# Mutating a helical minibinder against an HK97 gp10 family phage protein

The target is a phage protein of the HK97 gp10 family from Bacillota, and the sequence shown may be just one domain of it. Its binding site is mostly helical: a long stretch near the N-terminus, a helix near the C-terminus, and a small adjoining patch of strand and loop.

Target sequence: MANRGFYIELENVERTIREIGLFQIEKRENVKKIIKKTAKRVVKEAKARVPVDTGETKKSIKAKYLEGGLMATVKPRLPGGWKAHFHEYGTVKMRARPFMGPAEEVSRNDYLQEMRSEVNR

The binder has 78 residues, arranged as two helices joined by a loop.

Starting binder: SSDDAKVAFIAMIPINAQIIKKFKKLLKIVEALLEKVKDDESPEGKDQRRKGRKTRKKLLKLIAARKKEIKELEKKLQ

Predicted starting complex, target first:
Amino acid sequence: MANRGFYIELENVERTIREIGLFQIEKRENVKKIIKKTAKRVVKEAKARVPVDTGETKKSIKAKYLEGGLMATVKPRLPGGWKAHFHEYGTVKMRARPFMGPAEEVSRNDYLQEMRSEVNR
Amino acid sequence: SSDDAKVAFIAMIPINAQIIKKFKKLLKIVEALLEKVKDDESPEGKDQRRKGRKTRKKLLKLIAARKKEIKELEKKLQ
Repeated sequence: MANRGFYIELENVERTIREIGLFQIEKRENVKKIIKKTAKRVVKEAKARVPVDTGETKKSIKAKYLEGGLMATVKPRLPGGWKAHFHEYGTVKMRARPFMGPAEEVSRNDYLQEMRSEVNR
Repeated sequence: SSDDAKVAFIAMIPINAQIIKKFKKLLKIVEALLEKVKDDESPEGKDQRRKGRKTRKKLLKLIAARKKEIKELEKKLQ
């Protein structure tokens, strides 16, 4: 009597478990996509601002992804990025021409908005 | 930067809480199914309880895994 359709309802539960698994994967991947998009924008914005001498500092600006894609770093990478510190902060002979700081600053609001949107959808 | 990592970790906490809520709704359904067949000693009733308890165990493991991840993310924010 009361157990009629037990197997059908249990199979519906099993199907829903799989659907929730896909939801989990999609959400995690969307967070990683936001991080990748932001890292690429920071690279682009930093390259647009960096002083050009030989182009070596510009070419050295790269994203690296950590924690399975839940973390990214963007910076000028050695050896080509050896002048980056002098450009960013200046010397007694050279005024500062920052490029990494401004690149991160202009990218931050869109990053925060996209993360909030992903949580809320 | 370290701030960017914190934002991503912060976003994952409510996402995992949403997933736990979804699994808990299914857990209630499975528990109601098992209650309906708790006294059925026929071969069919025994098989239903065996399969229902297997699915309940799966749901409990999935919930525990999400709770563990929330705990790990909270540690990274401290």

All structures here are computed, so every binding effect is a prediction, not a measurement. Each mutant is made from, and compared with, the best design up to that point, called the parent. Mutations are always in the binder, and target residues are identified as such.

## K76R

Against the target, the K76R mutant is predicted to perform on par with the parent. K76, near the end of helix 2, forms a salt bridge with target E67, and arginine forms the same bridge. Either positive side chain appears to satisfy this carboxylate. The parent keeps lysine.

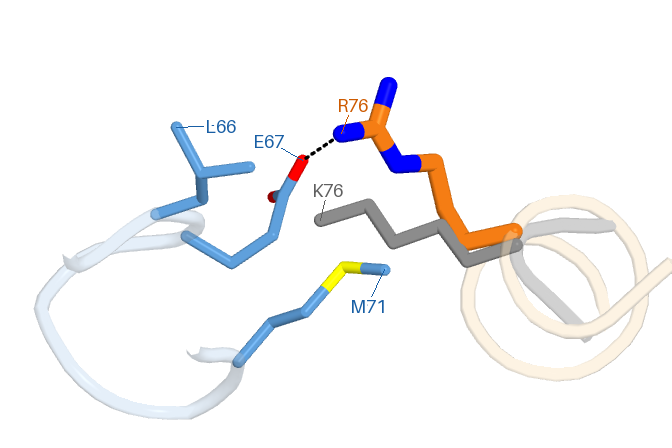
K76R near target L66, E67 and M71, with the old binder overlaid on the new pose, the old side chain in gray, the new one in orange and target residues in blue. Only one of the repeated predictions is pictured each time, with dashes for its possible hydrogen bonds; the text goes by what most predictions agree on, which may be fewer bonds.

## K22P/I29M/L33P/L59Y

Introducing K22P/I29M/L33P/L59Y is expected to lower binding sharply. In the parent, K22 lies against target I20 and F23, I29 against target V13, and L33 against target F6, E9 and L10. From helix 2, L59 reaches target I17.

The mutant cannot be placed reliably on the target, so its contacts are unknown. Proline lacks the backbone NH that a helix uses for hydrogen bonding, and two new prolines plausibly disrupt helix 1, although no single mutation can be blamed. The set is discarded.

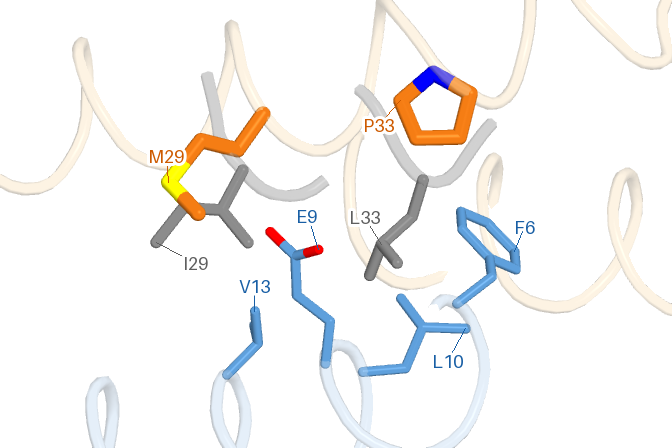
L33P and I29M, shown with target F6, E9, L10 and V13.

## A8I

The A8I mutant's predicted binding parallels the parent's. A8, in helix 1, only grazes target I35, L70, Y111 and M115. Isoleucine instead meets target M71, while binder F23 loses its contact with target I17. The extra bulk seems to redistribute contacts without a net benefit, and alanine stays.

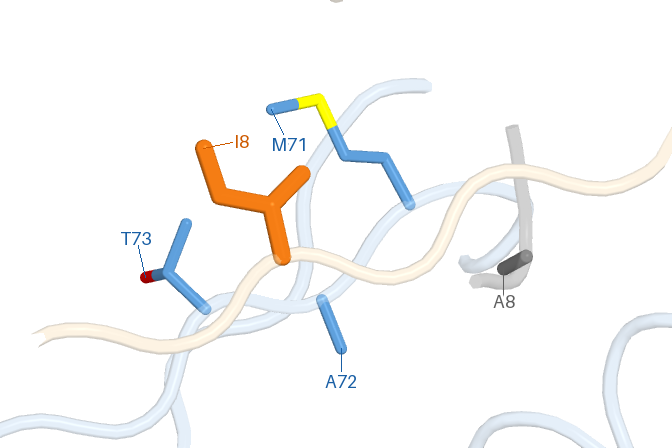
A8I near target M71, A72 and T73, with the old binder overlaid on the new pose.

## I19W

Set against the parent, the I19W mutant proves inferior in modelled binding. I19, in the middle of helix 1, rests on target F23 and Q24, whereas tryptophan lies against target Q24 and K27. Its neighbors suffer too: binder K22 leaves target F23, and binder F23 and L26 both leave target I17.

Binder T55 gains some packing with target E14, but the large indole probably unsettles a closely fitted nonpolar patch. Isoleucine is retained.

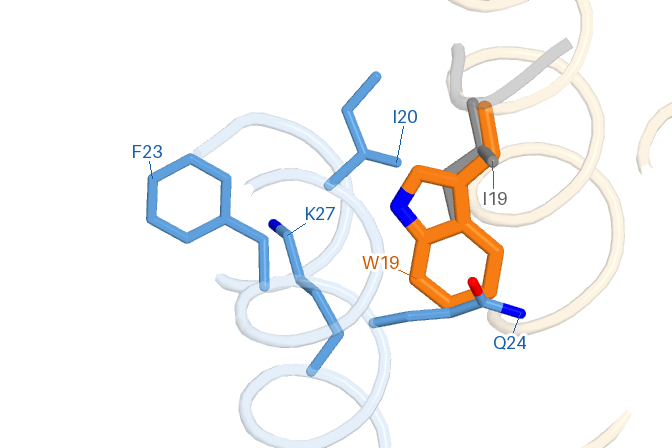
I19W among target I20, F23, Q24 and K27.

## D3E/A8R/I29V/L33M

The D3E/A8R/I29V/L33M mutant performs about as well as the parent in the prediction. At the start of helix 1, D3 only brushes target R108, while glutamate reaches target H85. Arginine at position 8 adds a backbone hydrogen bond with target Y111, and binder V7 gains a main-chain bond to target A72.

Farther along, the shorter valine at 29 nearly loses hold of target V13, while methionine at 33 preserves leucine's contacts with target F6, E9 and L10. Gains and losses may cancel, and none of these mutations is adopted.

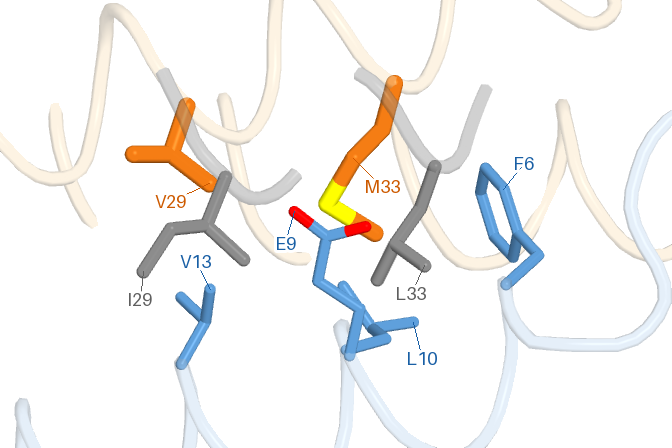
L33M and I29V beside target F6, E9, L10 and V13.

## A8G/F23Y/P43A/K58L

Introducing A8G/F23Y/P43A/K58L raises predicted binding, and this mutant becomes the parent. Glycine at 8, like alanine, makes only glancing contact, now also with target V31. Tyrosine at 23 keeps phenylalanine's contact with target I20 but gives up target I17. In helix 2, position 43 has no consistent partner before or after, and leucine at 58 stays on target I17 while forfeiting lysine's salt bridge with target E14.

Elsewhere, binder F9 gains target E67, and binder Q48 no longer packs against target N3. These contacts offer no clear explanation. Removing a side chain might let helix 1 settle closer, or replacing proline might steady helix 2, but the gain belongs to the set as a whole.

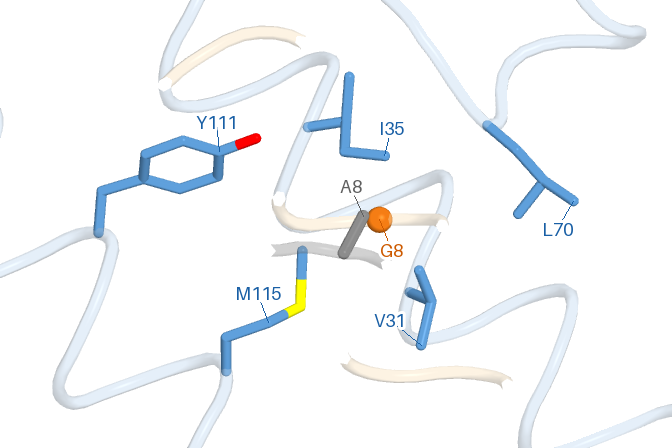
A8G, surrounded by target V31, I35, L70, Y111 and M115.

## F9L/D40F/E44D/R66I

In modelled binding, the F9L/D40F/E44D/R66I mutant underperforms the parent. Leucine at 9 keeps phenylalanine's partners, target E67, L70 and M71, and adds a main-chain hydrogen bond to L70. In the binder's loop, phenylalanine at 40 trades a hydrogen bond to target N3 for packing against target N3, F6 and Y7. In helix 2, E44D ends a faint contact with target N3 and Y7, and R66I removes both a contact with target Q24 and an unfavorable approach to target R28.

Although other contacts form near the target's N-terminus, binder V7 loses target L112 and M115, and binder D4 loses its backbone bond with target Y111. Loosening at this end may outweigh the gains at the other. The parent stands.

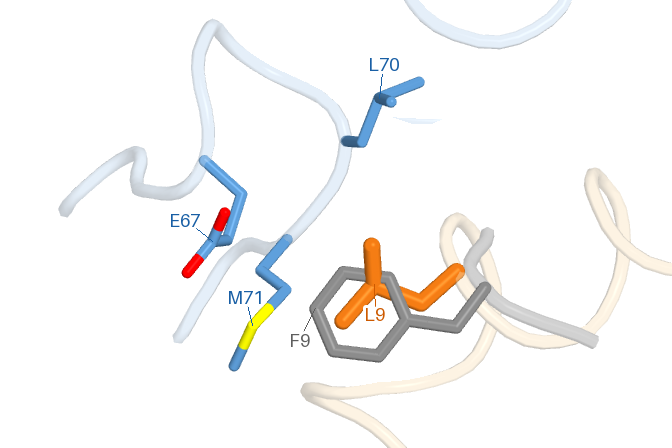
F9L beside target E67, L70 and M71.

## K22Y/I29T/E44G/Q48M

When K22Y/I29T/E44G/Q48M is compared with the parent, its computed binding is weaker. Tyrosine at 22 still touches target I20 and F23, and threonine at 29 still touches target V13. Glycine at 44 remains at the fringe, near target Y7. Methionine at 48 keeps target F6 and Y7 but replaces glutamine's hydrogen bond to the target N3 backbone with packing.

Binder Q18 also loses its hydrogen bond to the backbone of target V119. That loss could contribute, as could a more polar residue at 29 or a flexible glycine in helix 2. The set is not kept.

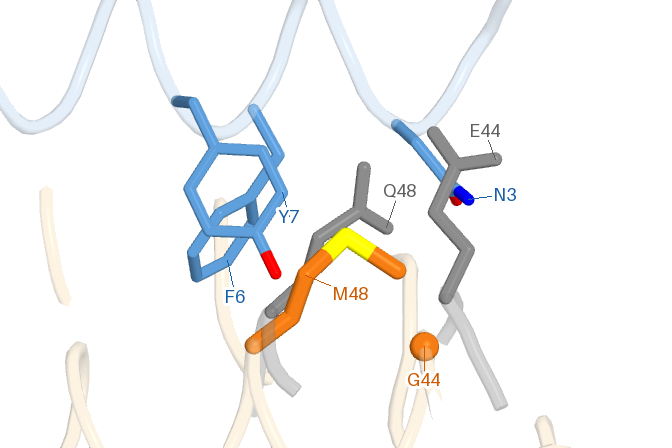
Q48M and E44G near target N3, F6 and Y7.

## K76P

Against the target, K76P is predicted to perform worse than the parent. Lysine both leans on target E67 and pairs with its charge, while proline makes no lasting contact and may fray the end of helix 2. Binder G8 gains a backbone bond with target Y111, but binder D4 loses its salt bridge to target R108 and binder V7 leaves target M115.

Since arginine is tolerated here, the position seems to suit a long, positive, helix-friendly residue. Lysine remains.

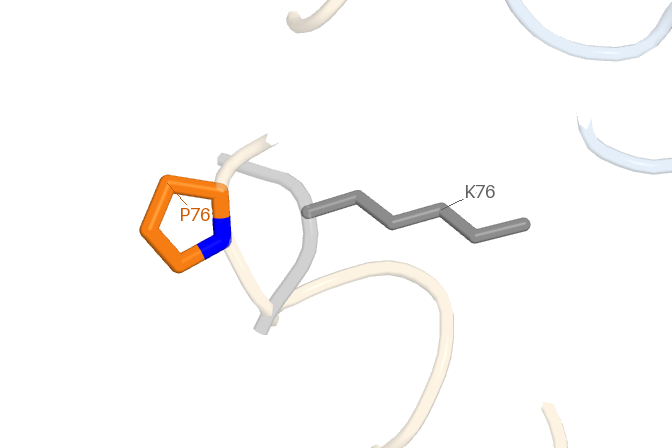
K76P, with the old binder overlaid on the new pose and no target residue near enough to be drawn.

## D47Y

Introducing D47Y is expected to leave binding intact. D47, in helix 2, hydrogen-bonds to target Y7, and tyrosine lies against that same residue instead. Binder K51 gains target L10, while binder Q48 loses its bond to the target N3 backbone. With both a hydroxyl and a ring, target Y7 can apparently accept either kind of partner. The parent is unchanged.

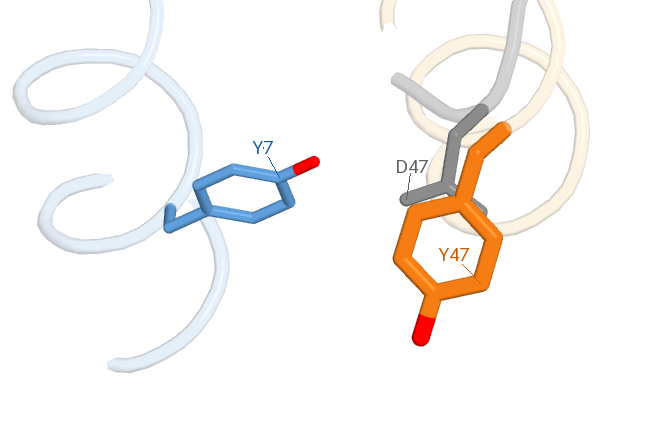
D47Y next to target Y7.

## D4S/A11P/D40Y/D47N

The predicted binding of D4S/A11P/D40Y/D47N falls short of the parent's. D4 has a salt bridge with target R108 and a backbone bond with target Y111, though it sits near the like charge of target E104. Serine gives these up and touches target K75. Proline at 11 keeps alanine's contact with target M115, tyrosine at 40 exchanges the bond to target N3 for contact with target F6, and asparagine at 47 lets go of target Y7.

The binder shifts as a whole. Its A5 now meets target V74 and E104, and its V7 moves from target L112 and M115 to target I35. The lost charge pair and the new proline in helix 1 are both plausible causes. The mutant is set aside.

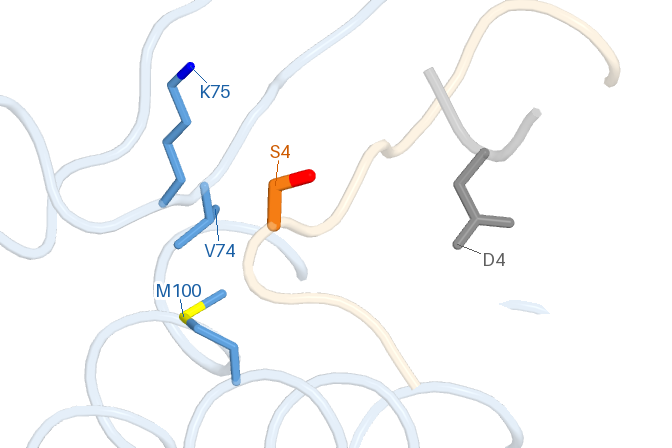
D4S near target V74, K75 and M100, with the old binder overlaid on the new pose.

## D4M/Q18F/Y23I/Q48M

Set beside the parent, D4M/Q18F/Y23I/Q48M is essentially indistinguishable in modelled binding. Methionine at 4 keeps the backbone bond with target Y111 and spreads over target E104, S107, R108 and Y111, while binder D3 takes over the salt bridge to R108.

Phenylalanine at 18 swaps the hydrogen bond to target V119 for contact with target F23, which binder K22 releases. Isoleucine at 23 scarcely reaches target I20. Methionine at 48 again packs against target N3, F6 and Y7, and binder E44 now supplies a hydrogen bond to N3. Neighbors seem able to compensate for lost polar contacts, but without a net gain the parent is retained.

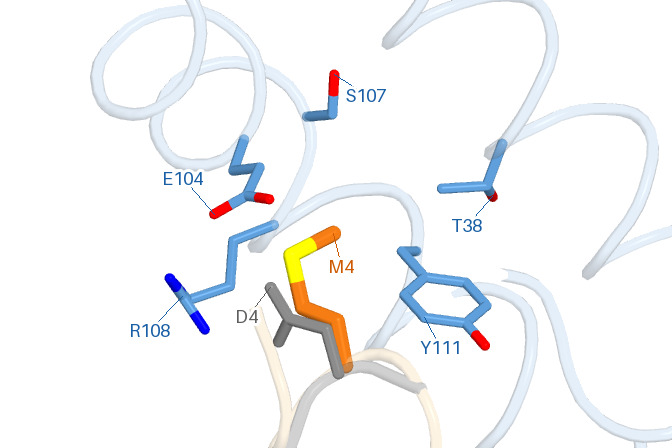
D4M with target T38, E104, S107, R108 and Y111.

## V37Y

The V37Y mutant is predicted to perform comparably to the parent. Valine and tyrosine both touch target F6 from the end of helix 1, and in the mutant, binder E44 and Q48 engage target N3 more fully. This edge of the site appears to have room for a ring without rewarding it, so valine stays.

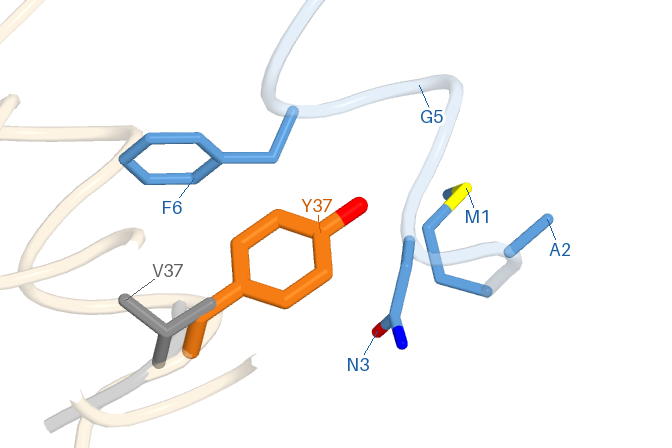
V37Y beside target M1, A2, N3, G5 and F6.

## L58K

Introducing L58K leaves computed binding about where it was. This reversion restores the salt bridge with target E14 and keeps the contact with target I17, which either side chain can make through its hydrocarbon portion.

The earlier gain from A8G/F23Y/P43A/K58L therefore probably does not depend on leucine, although the other three mutations remain unseparated. The parent keeps L58.

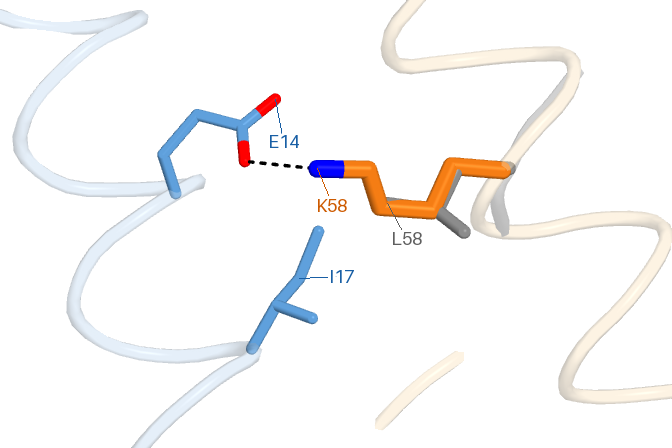
L58K next to target E14 and I17.

## D40N

The D40N mutant's expected binding matches the parent's. Aspartate in the binder's loop hydrogen-bonds to target N3, whereas asparagine has no regular partner. That bond evidently contributes little, perhaps because water competes well at the rim of an interface. The mutation is not carried forward.

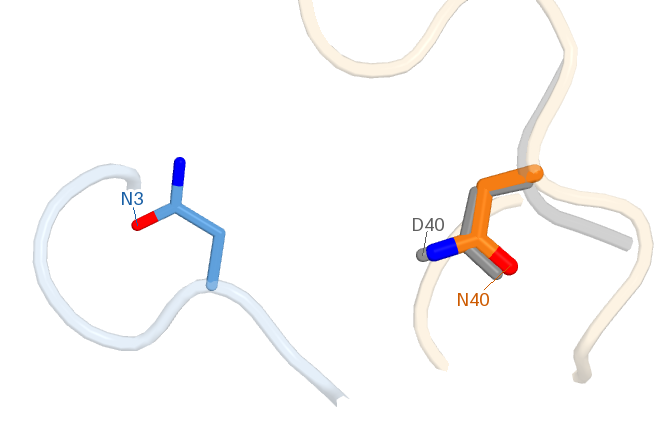
D40N near target N3.

## P14L

Compared with the parent, the P14L mutant is superior in predicted binding and replaces it. Proline and leucine both contact target V119 from within helix 1. Leucine, however, restores a backbone NH and offers a longer nonpolar side chain, so a more regular helix or a better fit to the valine may explain the gain.

Binder D4 also adjusts, settling against target R108 and moving away from the negative charge of target E104, while giving up its backbone bond with target Y111.

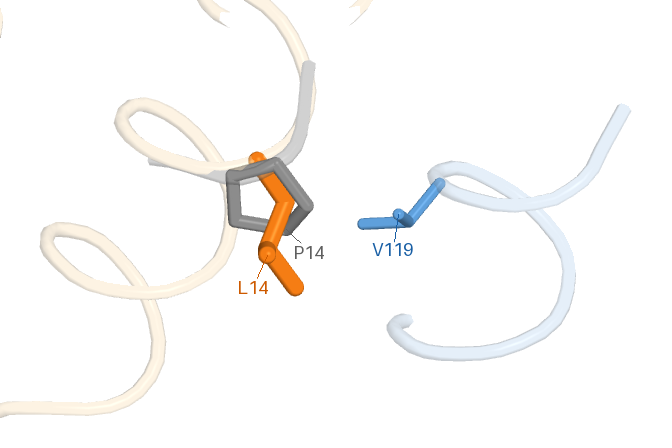
P14L against target V119.

## What the target wants from a binder

The best design carries A8G/P14L/F23Y/P43A/K58L. It is predicted to bind far better than the starting binder, with a confidently modelled interface.

Final binder: SSDDAKVGFIAMILINAQIIKKYKKLLKIVEALLEKVKDDESAEGKDQRRKGRKTRKLLLKLIAARKKEIKELEKKLQ

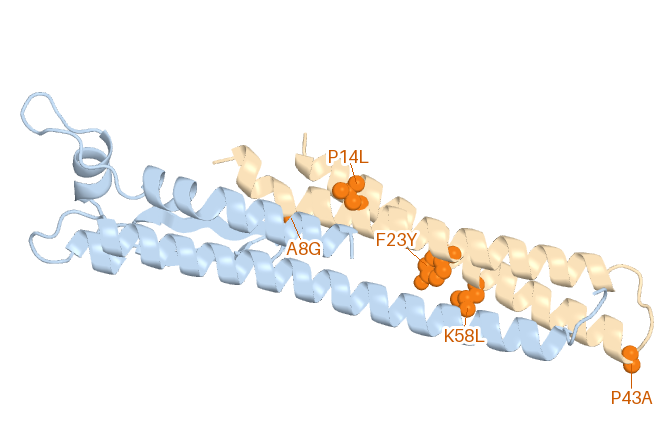
The final complex, with the target in pale blue, the binder in pale orange and side chains that differ from the start as orange spheres.

The predictions favor a long, largely nonpolar face on helix 1. Binder V7, A11, L14 and I15 cover the target's C-terminal helix from Y111 to V119, and binder A5, F9 and M12 cover target L70 and M71. Leucine is preferred to proline at 14. Contact between binder V7 and target M115 looks worth preserving, since it disappears in several mutants predicted to be weaker.

Along the target's N-terminal helix, binder I19, L26, I29, V30, L33 and L59 supply aliphatic side chains that suit target F6, L10, V13, I17 and F23. Position 19 fares better with isoleucine than with tryptophan. Glycine at 8, tyrosine at 23 and alanine at 43 are supported only as a group.

Among the charged contacts, the models favor lysine or arginine at 76 opposite target E67, and an acidic residue at 3 or 4 near target R108. Positions 37, 40, 47 and 58 tolerate the single substitutions tried. The main things the predictions argue against are new prolines in either helix, excess bulk at 19, and changes that pull the start of helix 1 away from the target's C-terminal helix.